# Editing a nanobody against a fungal DUF4440 protein

A methionine in a surface loop offers a binder a flexible, nonpolar side chain to gather around. One such residue marks the site studied here, on a DUF4440 domain-containing protein from the Aspergillaceae. All structures and outcomes below come from computer predictions of the complex and its interface, not from measurements.

Target sequence: MDPAEIKACERKTWDALCKSGSSLIPLLAEDSIMLFPGGMTLSKHSTPSLESVLTSEMFVPWQKYTISEDEVRFLDSQATSALITYRVVAERPGEENPIVFQALCSSTWRKSNQPQRDSGQWEMVSHQQTPI

Starting nanobody: EVQLVESGGGLVQPGRSLTLSCAASGFTISKKLMGWYRQAPGKQRELVAAISGDLEFYIDSVRGRFTISRDNAKNSIYLQMNSLRPEDTALYYCARGGGLGFDSQPIIYWGQGTQVTVSS

In silico complex, binder last:
């Protein structure tokens, strides 16, 4: 399996976050879970739900990002699950100056079992950021 | 000048209730991410609750006991604390964050804090 496919999937999520939080939703697994510092776990079942956070009027799109040190590990012999780890540097609007964000990130991707069988569609199952 | 001024702290017995208030000046709190943090002696400052638009966030240890609310006309947020426990003892801070995102959000402004002590 080509690691470049997973790297492209991850970049699609950041491209979506540069547009709107709602643009991310189609890339997420139904059972996706996001883990943030401070005990914030967001999923379909959390309160507030992950969708509510992503569609909030207070969501602030990123202006730009750079991913580096991205490495992919396929987690099964059939290459239907993958882990990607990477470094991101991203900027978003602040009140006077851009807010610069840096993090080490991990995401888990799972191949969709959609009726279109073997469409190559991957969905994000988890994401976690460690700010630096 | 931006200011966040907390009030309503005090000494209370376990099981009792207390309401914290935070009055903001220098900016309008409507449509801003606002929150309450707390710091117990020897511990790191931790999120307690946050409010953004209609969304409310709580850490697990306070969910169901604490309620955050906002009054835009008074430019203030509140924290209603019910069923207080000794482990809720801390200095409570009002805070303004930078917005919701797919990341941890930096705090832009902090208040001075108001002490809550829960002791029998």
């Amino acid at each position: 399996m080509d690691p470049a496919e997973i790297k492209a999937c991850e970049r699609k999520t950041w491209d979506a976050l540069c547009k709107s939080g709602s643009s991310l939703i189609p890339l997420l697994a139904e059972d996706s879970i996001m883990l943030f510092p401070g005990g914030m776990t967001l999923s379909k079942h959390s309160t507030p739900s992950l969708e509510s956070v992503l569609t909030s009027e207070m969501f602030v799109p990123w202006q730009k990002y750079t991913i580096s040190e991205d490495e992919v590990r396929f987690l099964d012999s059939q290459a239907t699950s993958a882990l990607i780890t990477y470094r991101v540097v991203a900027e978003r609007p602040g009140e006077e100056n851009p807010i610069v964000f840096q993090a080490l990130c991990s995401s888990t991707w799972r191949k969709s079992n959609q009726p279109q069988r073997d469409s190559g569609q991957w969905e994000m199952v988890s994401h976690q950021q460690t700010p630096i | 000048e931006v200011q966040l001024v907390e009030s309503g702290g005090g000494l209370v017995q376990p099981g009792r209730s207390l309401t914290l208030s935070c009055a903001a000046s220098g900016f309008t709190i409507s449509k801003k991410l606002m929150g309450w943090y707390r710091q117990a002696p020897g511990k790191q400052r931790e999120l307690v609750a946050a409010i953004s638009g209609d969304l409310e966030f709580y850490i697990d240890s306070v969910r169901g006991r604490f309620t955050i609310s906002r009054d835009n006309a008074k430019n203030s947020i509140y924290l209603q604390m019910n069923s207080l426990r000794p482990e809720d003892t801390a200095l409570y801070y009002c805070a303004r964050g930078g917005g919701l995102g797919f990341d941890s959000q930096p705090i832009i402004y902090w208040g001075q804090g108001t002490q809550v002590t829960v002791s029998s």

Numbering runs sequentially along each chain. At the start, the target's Met58 touches binder Lys31 in CDR1 and Leu100 in CDR3. CDR2 covers the target's Met40, Pro48 and Val53, while binder Arg96 forms a salt bridge with target Glu95. Each mutant is built on, and compared with, the best design so far, called the baseline.

## 1. Leu100Tyr, Phe102Asn and Ser104Phe

In CDR3, Leu100 makes backbone hydrogen bonds with target Met58 and Val60, Phe102 nestles among target residues including Leu24, Met34 and Phe36, and Ser104 touches target Pro37. The modelled interface deteriorates. No reliable pose emerges, so the loss of a nonpolar anchor at 102 is only one possible cause.

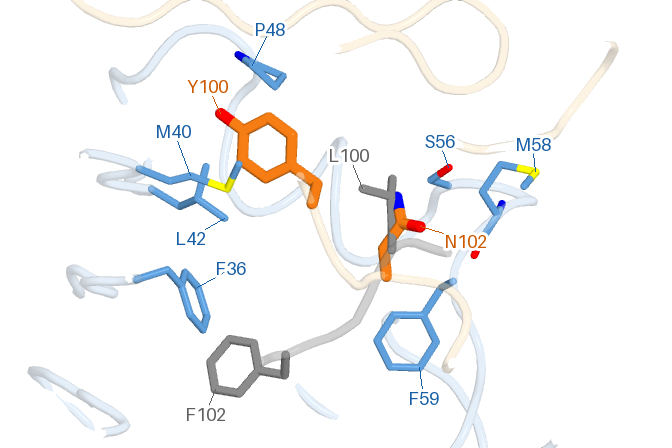
Phe102Asn and Leu100Tyr are overlaid on the baseline pose near target Phe36 and Met58, with old side chains gray, new ones orange and target residues blue. Throughout, dashed lines are the polar contacts of just the one model drawn; the discussion ignores those that don't recur across predictions.

## 2. Lys32Ile

Lys32 in CDR1 only grazes target Met58. With isoleucine there, the modelled interface deteriorates. The nanobody cannot be placed with confidence, and so faint an original contact does not explain why.

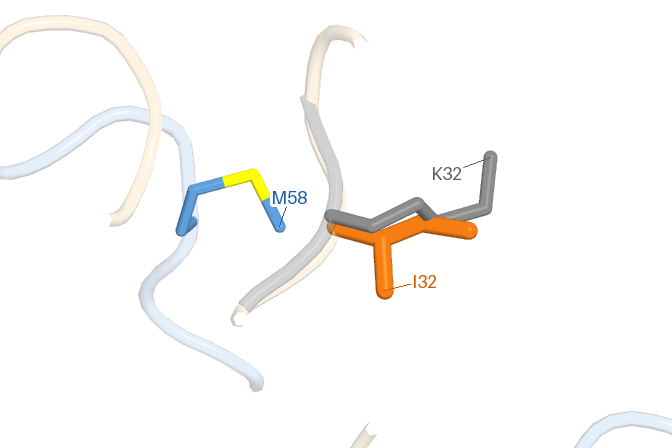
Lys32Ile is overlaid on the baseline pose beside target Met58.

## 3. Pro106Ala

Pro106 in CDR3 rests against target Ile99. Alanine improves the modelled interface, and this mutant becomes the baseline.

Ala106 scarcely reaches Ile99, but the pose shifts. Binder Leu33 and Ser52 now meet target Met58, the serine also hydrogen bonding to its backbone, while some contacts of binder Phe57, Leu100 and Phe102 lapse. Removing the proline ring may let the loop settle differently.

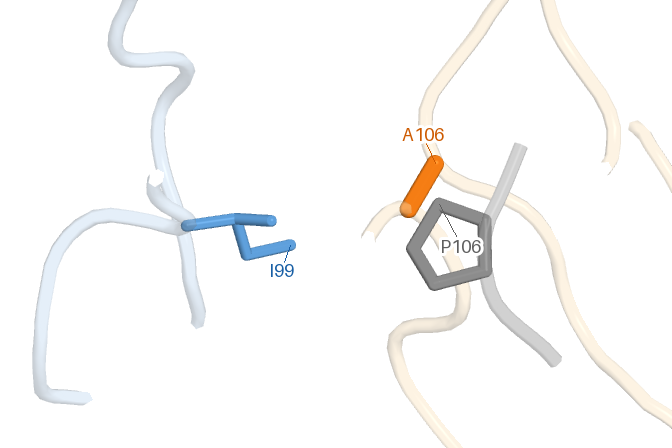
Pro106Ala is shown beside target Ile99.

## 4. Gly101Gln and Ile107Val

Within CDR3, Gly101 brushes target Pro37, and Ile107 has no lasting contact with the target. The modelled interface improves greatly, and both edits join the baseline.

Gln101 lies against the target's Pro37, Trp62 and Phe101 and hydrogen bonds to its Arg92 and Gln129, although binder Leu100 loses backbone bonds. Glutamine plausibly fills vacant space while its amide satisfies polar neighbours. Val107 still makes no stable contact, but the two edits are not tested separately.

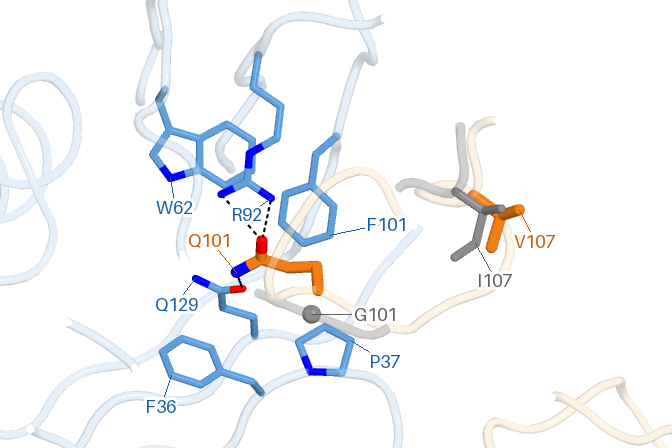
Gly101Gln and Ile107Val appear with target Pro37, Trp62, Arg92, Phe101 and Gln129.

## 5. Gly98Arg and Gly99Phe

Both CDR3 glycines skim target Val60 and Arg92, with Gly98 also near target Ile99 and Gly99 near Met58. The modelled interface deteriorates sharply.

Arg98 bonds to the backbone of target Pro93 and pairs with Glu95, while Phe99 meets target Met58 and Arg92. However, binder Arg96 loses its own bridge to Glu95, and binder Ser52 its bond to Met58. The new contacts seem to displace established ones.

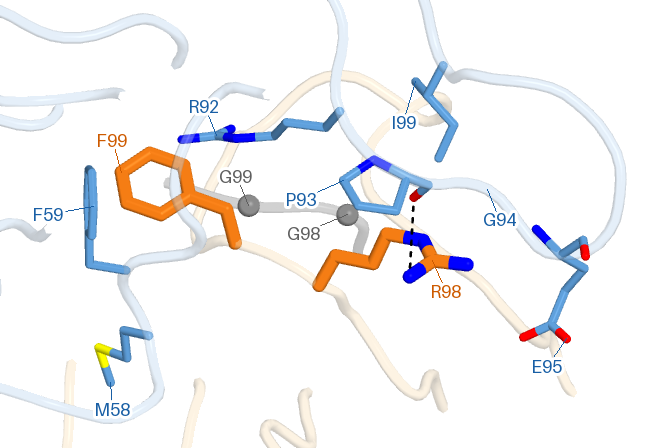
Gly98Arg and Gly99Phe are drawn with target Met58, Arg92, Pro93 and Glu95.

## 6. Lys32Tyr and Leu33Met

In the baseline's CDR1, Lys32 has no persistent target contact, and Leu33 leans on target Met58. Together these edits make the modelled interface much worse. There is no trustworthy pose from which to assign blame.

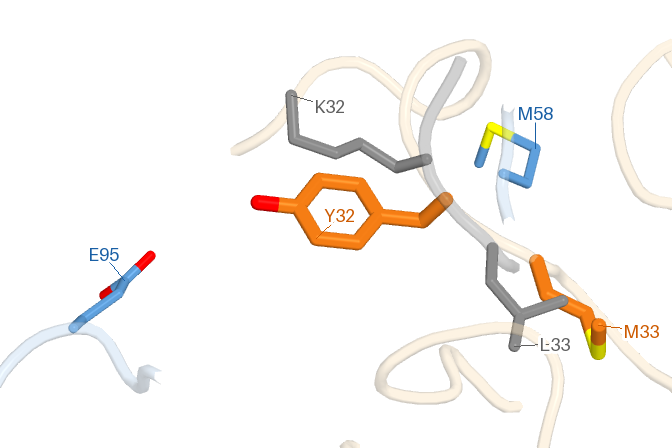
Lys32Tyr and Leu33Met are shown with target Met58 and Glu95.

## 7. Glu56Leu, Gly99Phe and Ile108Lys

Glu56 in CDR2 grazes target Pro48. In CDR3, Gly99 lightly touches target Met58, Val60 and Arg92, and Ile108 sits against target Ile99. A large deterioration of the modelled interface follows, and the pose is uncertain. Bulk at 99 or a charge replacing a nonpolar contact at 108 could contribute.

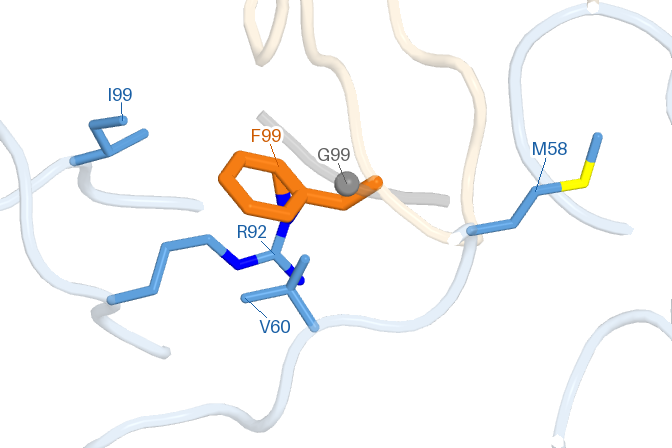
Gly99Phe is shown among target Met58, Val60, Arg92 and Ile99.

## 8. Phe57His

Phe57 in CDR2 lies against target Met40. The modelled interface deteriorates severely with this single edit. His57 still touches Met40, so the contacts alone offer no explanation. A smaller, more polar ring is probably a poorer partner for methionine.

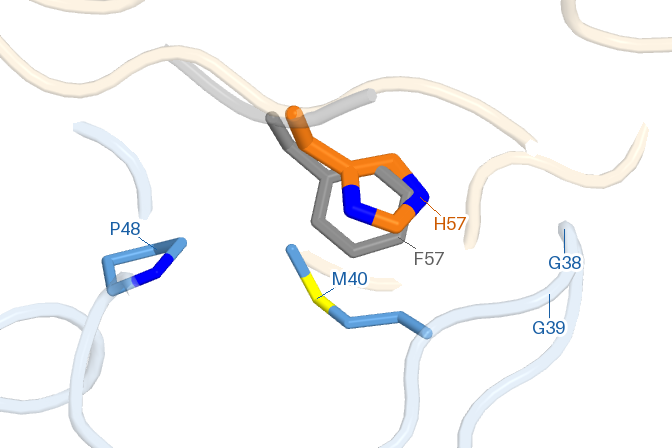
Phe57His appears beside target Met40 and Pro48.

## 9. Ser52Ala and Gly98Arg

Ser52 in CDR2 touches target Met58 and bonds to its backbone, while Gly98 skims target Val60, Arg92 and Ile99. The modelled interface is essentially unchanged, and the baseline stays.

Ala52 keeps the contact without the hydrogen bond. Arg98 reaches the target's Ile99 and Pro93 backbone, and binder Phe57 regains target Val53, while a few other contacts fade. Gains and losses may cancel.

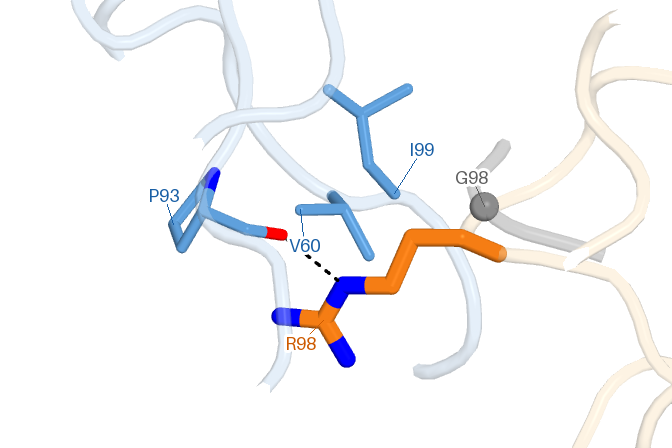
Gly98Arg is drawn with target Val60, Pro93 and Ile99.

## 10. Gly99Phe

Gly99, in light contact with target Met58, Val60 and Arg92, is now edited alone. The modelled interface deteriorates greatly.

Phe99 meets target Val60, and its backbone bonds to Arg92, but binder Gln101 loses its bond to that arginine and Leu100 leaves target Met58. In this baseline, the ring apparently fits only at its neighbours' expense.

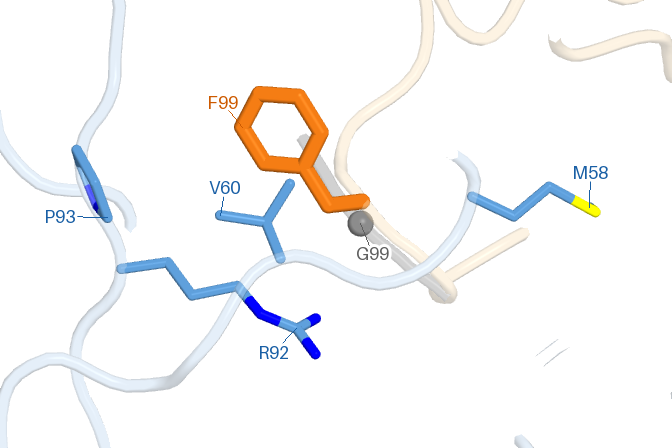
Gly99Phe appears with target Met58, Val60, Arg92 and Pro93.

## 11. Gly98Arg and Gln101Gly

Gly98 hardly engages the target, whereas Gln101 touches its Pro37, Trp62 and Phe101 and bonds to its Arg92 and Gln129. The result is a far poorer modelled interface.

Arg98 contacts target Arg92, Pro93 and Ile99, but Gly101 merely brushes target Phe36 and Pro37. Since Arg98 is tolerated in mutant 9, losing the glutamine is the likelier cause.

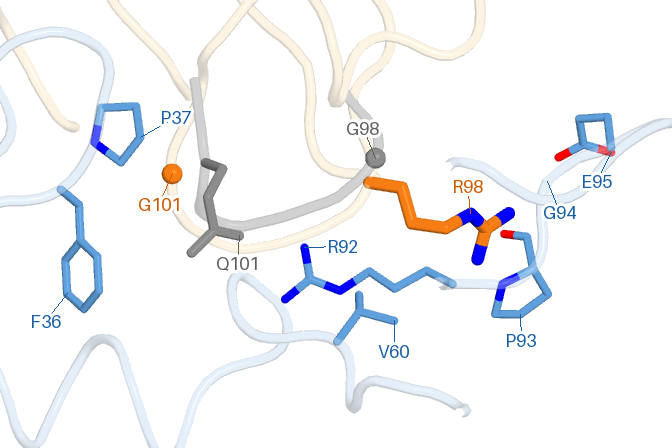
Gln101Gly and Gly98Arg are shown with target Phe36, Pro37, Arg92 and Pro93.

## 12. Phe102Tyr and Tyr109Phe

In the current CDR3, Phe102 touches target Met40 and Met58 and pairs its backbone with that of Pro37. Tyr109 rests on target Glu95. The modelled interface deteriorates steeply.

Tyr102 retains only Met40, Phe109 scarcely reaches Glu95, and the salt bridge from binder Arg96 disappears. Either adding a hydroxyl among methionines or removing one beside the glutamate could be responsible.

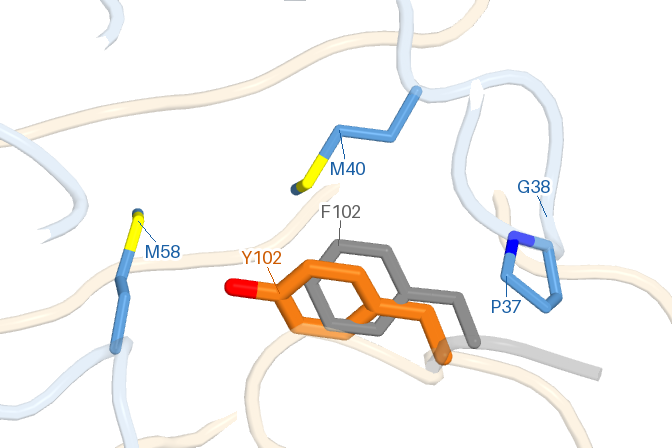
Phe102Tyr is drawn with target Pro37, Gly38, Met40 and Met58.

## 13. Phe57Leu, Gly98Arg and Gln101Gly

Phe57 covers target Met40, Gly98 makes only glancing contacts, and Gln101 spans the target's Pro37, Trp62 and Arg92. Editing all three leaves the modelled interface far worse.

The pose shifts, and Leu57 touches target Met40, Pro48 and Met58. Arg98 engages only faintly, Gly101 has no steady partner, and binder Arg96 loses its salt bridge. The missing glutamine is again a suspect, though its effect is not isolated.

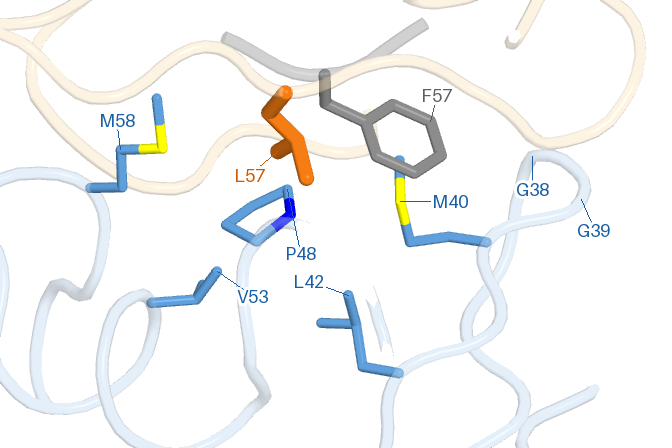
Phe57Leu appears among target Met40, Pro48, Val53 and Met58.

## 14. Gly99Tyr

Tyrosine replaces the CDR3 glycine that skirts target Met58, Val60 and Arg92. The modelled interface deteriorates heavily.

Like phenylalanine in mutant 10, Tyr99 meets Val60 and bonds to Arg92 through its backbone. Binder Gln101 again loses its bond to Arg92, and binder Ser52 loses its bond to Met58. The resemblance suggests that bulk matters more here than the hydroxyl.

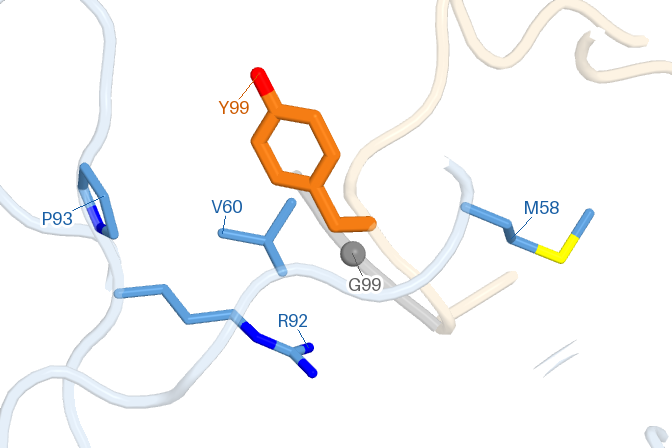
Gly99Tyr is shown with target Met58, Val60 and Arg92.

## 15. Lys32Tyr, Gly98Arg and Gly99Phe

Lys32 has no stable partner on the target, and the two glycines only skim the surface around target Val60 and Arg92. The modelled interface improves, and all three edits enter the baseline.

In a shifted pose, Tyr32 hydrogen bonds to target Glu95, Arg98 lies along target Ile99, and Phe99 settles among target Val53, Met58 and Phe59. Binder Phe57 regains Val53, and Asp103 pairs with the backbone of target Pro37. Target Met58 gives up its contact with binder Leu33 and its bond to binder Ser52.

Only Lys32Tyr separates this design from mutant 5, so the tyrosine makes the difference in this setting, perhaps by favoring a pose with room for Phe99. Mutant 6 shows that it does not bring a gain in every combination.

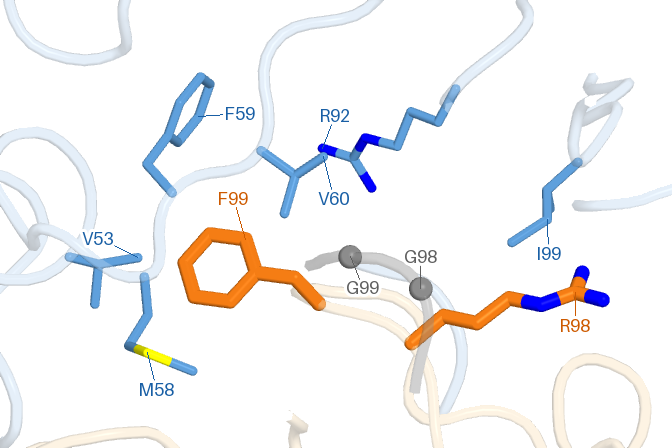
Gly99Phe and Gly98Arg are drawn with target Val53, Met58, Phe59, Arg92 and Ile99.

## 16. Phe57Ser, Phe99His and Phe102Tyr

Phe57 covers target Met40, Pro48 and Val53; Phe99 touches target Val53, Met58 and Phe59; and Phe102 rests on target Gly38 and Met40. The modelled interface deteriorates drastically, with no dependable pose. Each edit adds polarity against a largely nonpolar surface, a likely cause, although their shares cannot be separated.

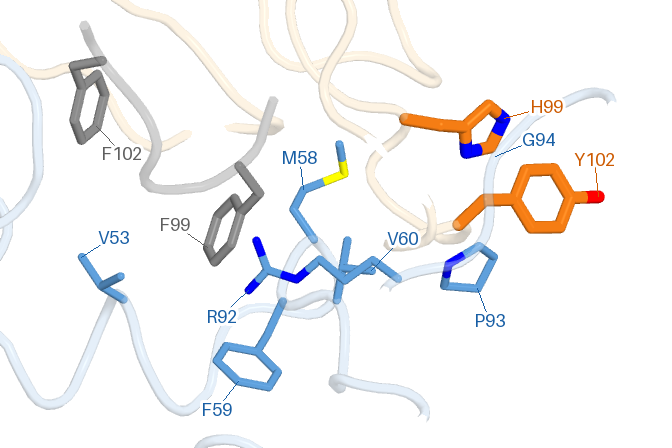
Phe102Tyr and Phe99His are overlaid on the baseline pose near target Val53, Met58 and Phe59.

## What this target wants from a binder

The best design is mutant 15, which carries Lys32Tyr, Gly98Arg, Gly99Phe, Gly101Gln, Pro106Ala and Ile107Val. Its interface is confidently predicted and far better than the starting model's.

Final sequence: EVQLVESGGGLVQPGRSLTLSCAASGFTISKYLMGWYRQAPGKQRELVAAISGDLEFYIDSVRGRFTISRDNAKNSIYLQMNSLRPEDTALYYCARGRFLQFDSQAVIYWGQGTQVTVSS

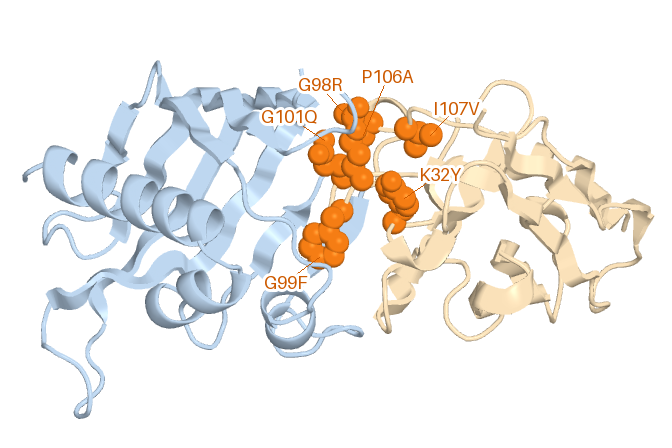
The whole final complex shows the target in pale blue and the binder in pale orange, with side chains that differ from the start as orange spheres.

The predictions favor nonpolar side chains over the target's Phe36, Met40, Pro48, Val53, Met58 and Phe59, supplied by binder Leu55, Phe57, Phe99, Leu100 and Phe102. Polar contacts border this patch: binder Tyr32 and Arg96 hold target Glu95, framework Arg63 bonds to the backbone of target Thr47, and the binder backbone at 102 and 103 pairs with target Pro37. Alanine is favored over proline at binder position 106. Glutamine appears preferable to glycine at 101, although in the final pose it keeps only its contact with target Phe101.

The models argue against polar replacements for binder Phe57, isoleucine at 32, and edits that cost Arg96 its salt bridge. An aromatic ring at binder position 99 is disfavored on its own, and phenylalanine there is favored only in the combination with Tyr32 and Arg98.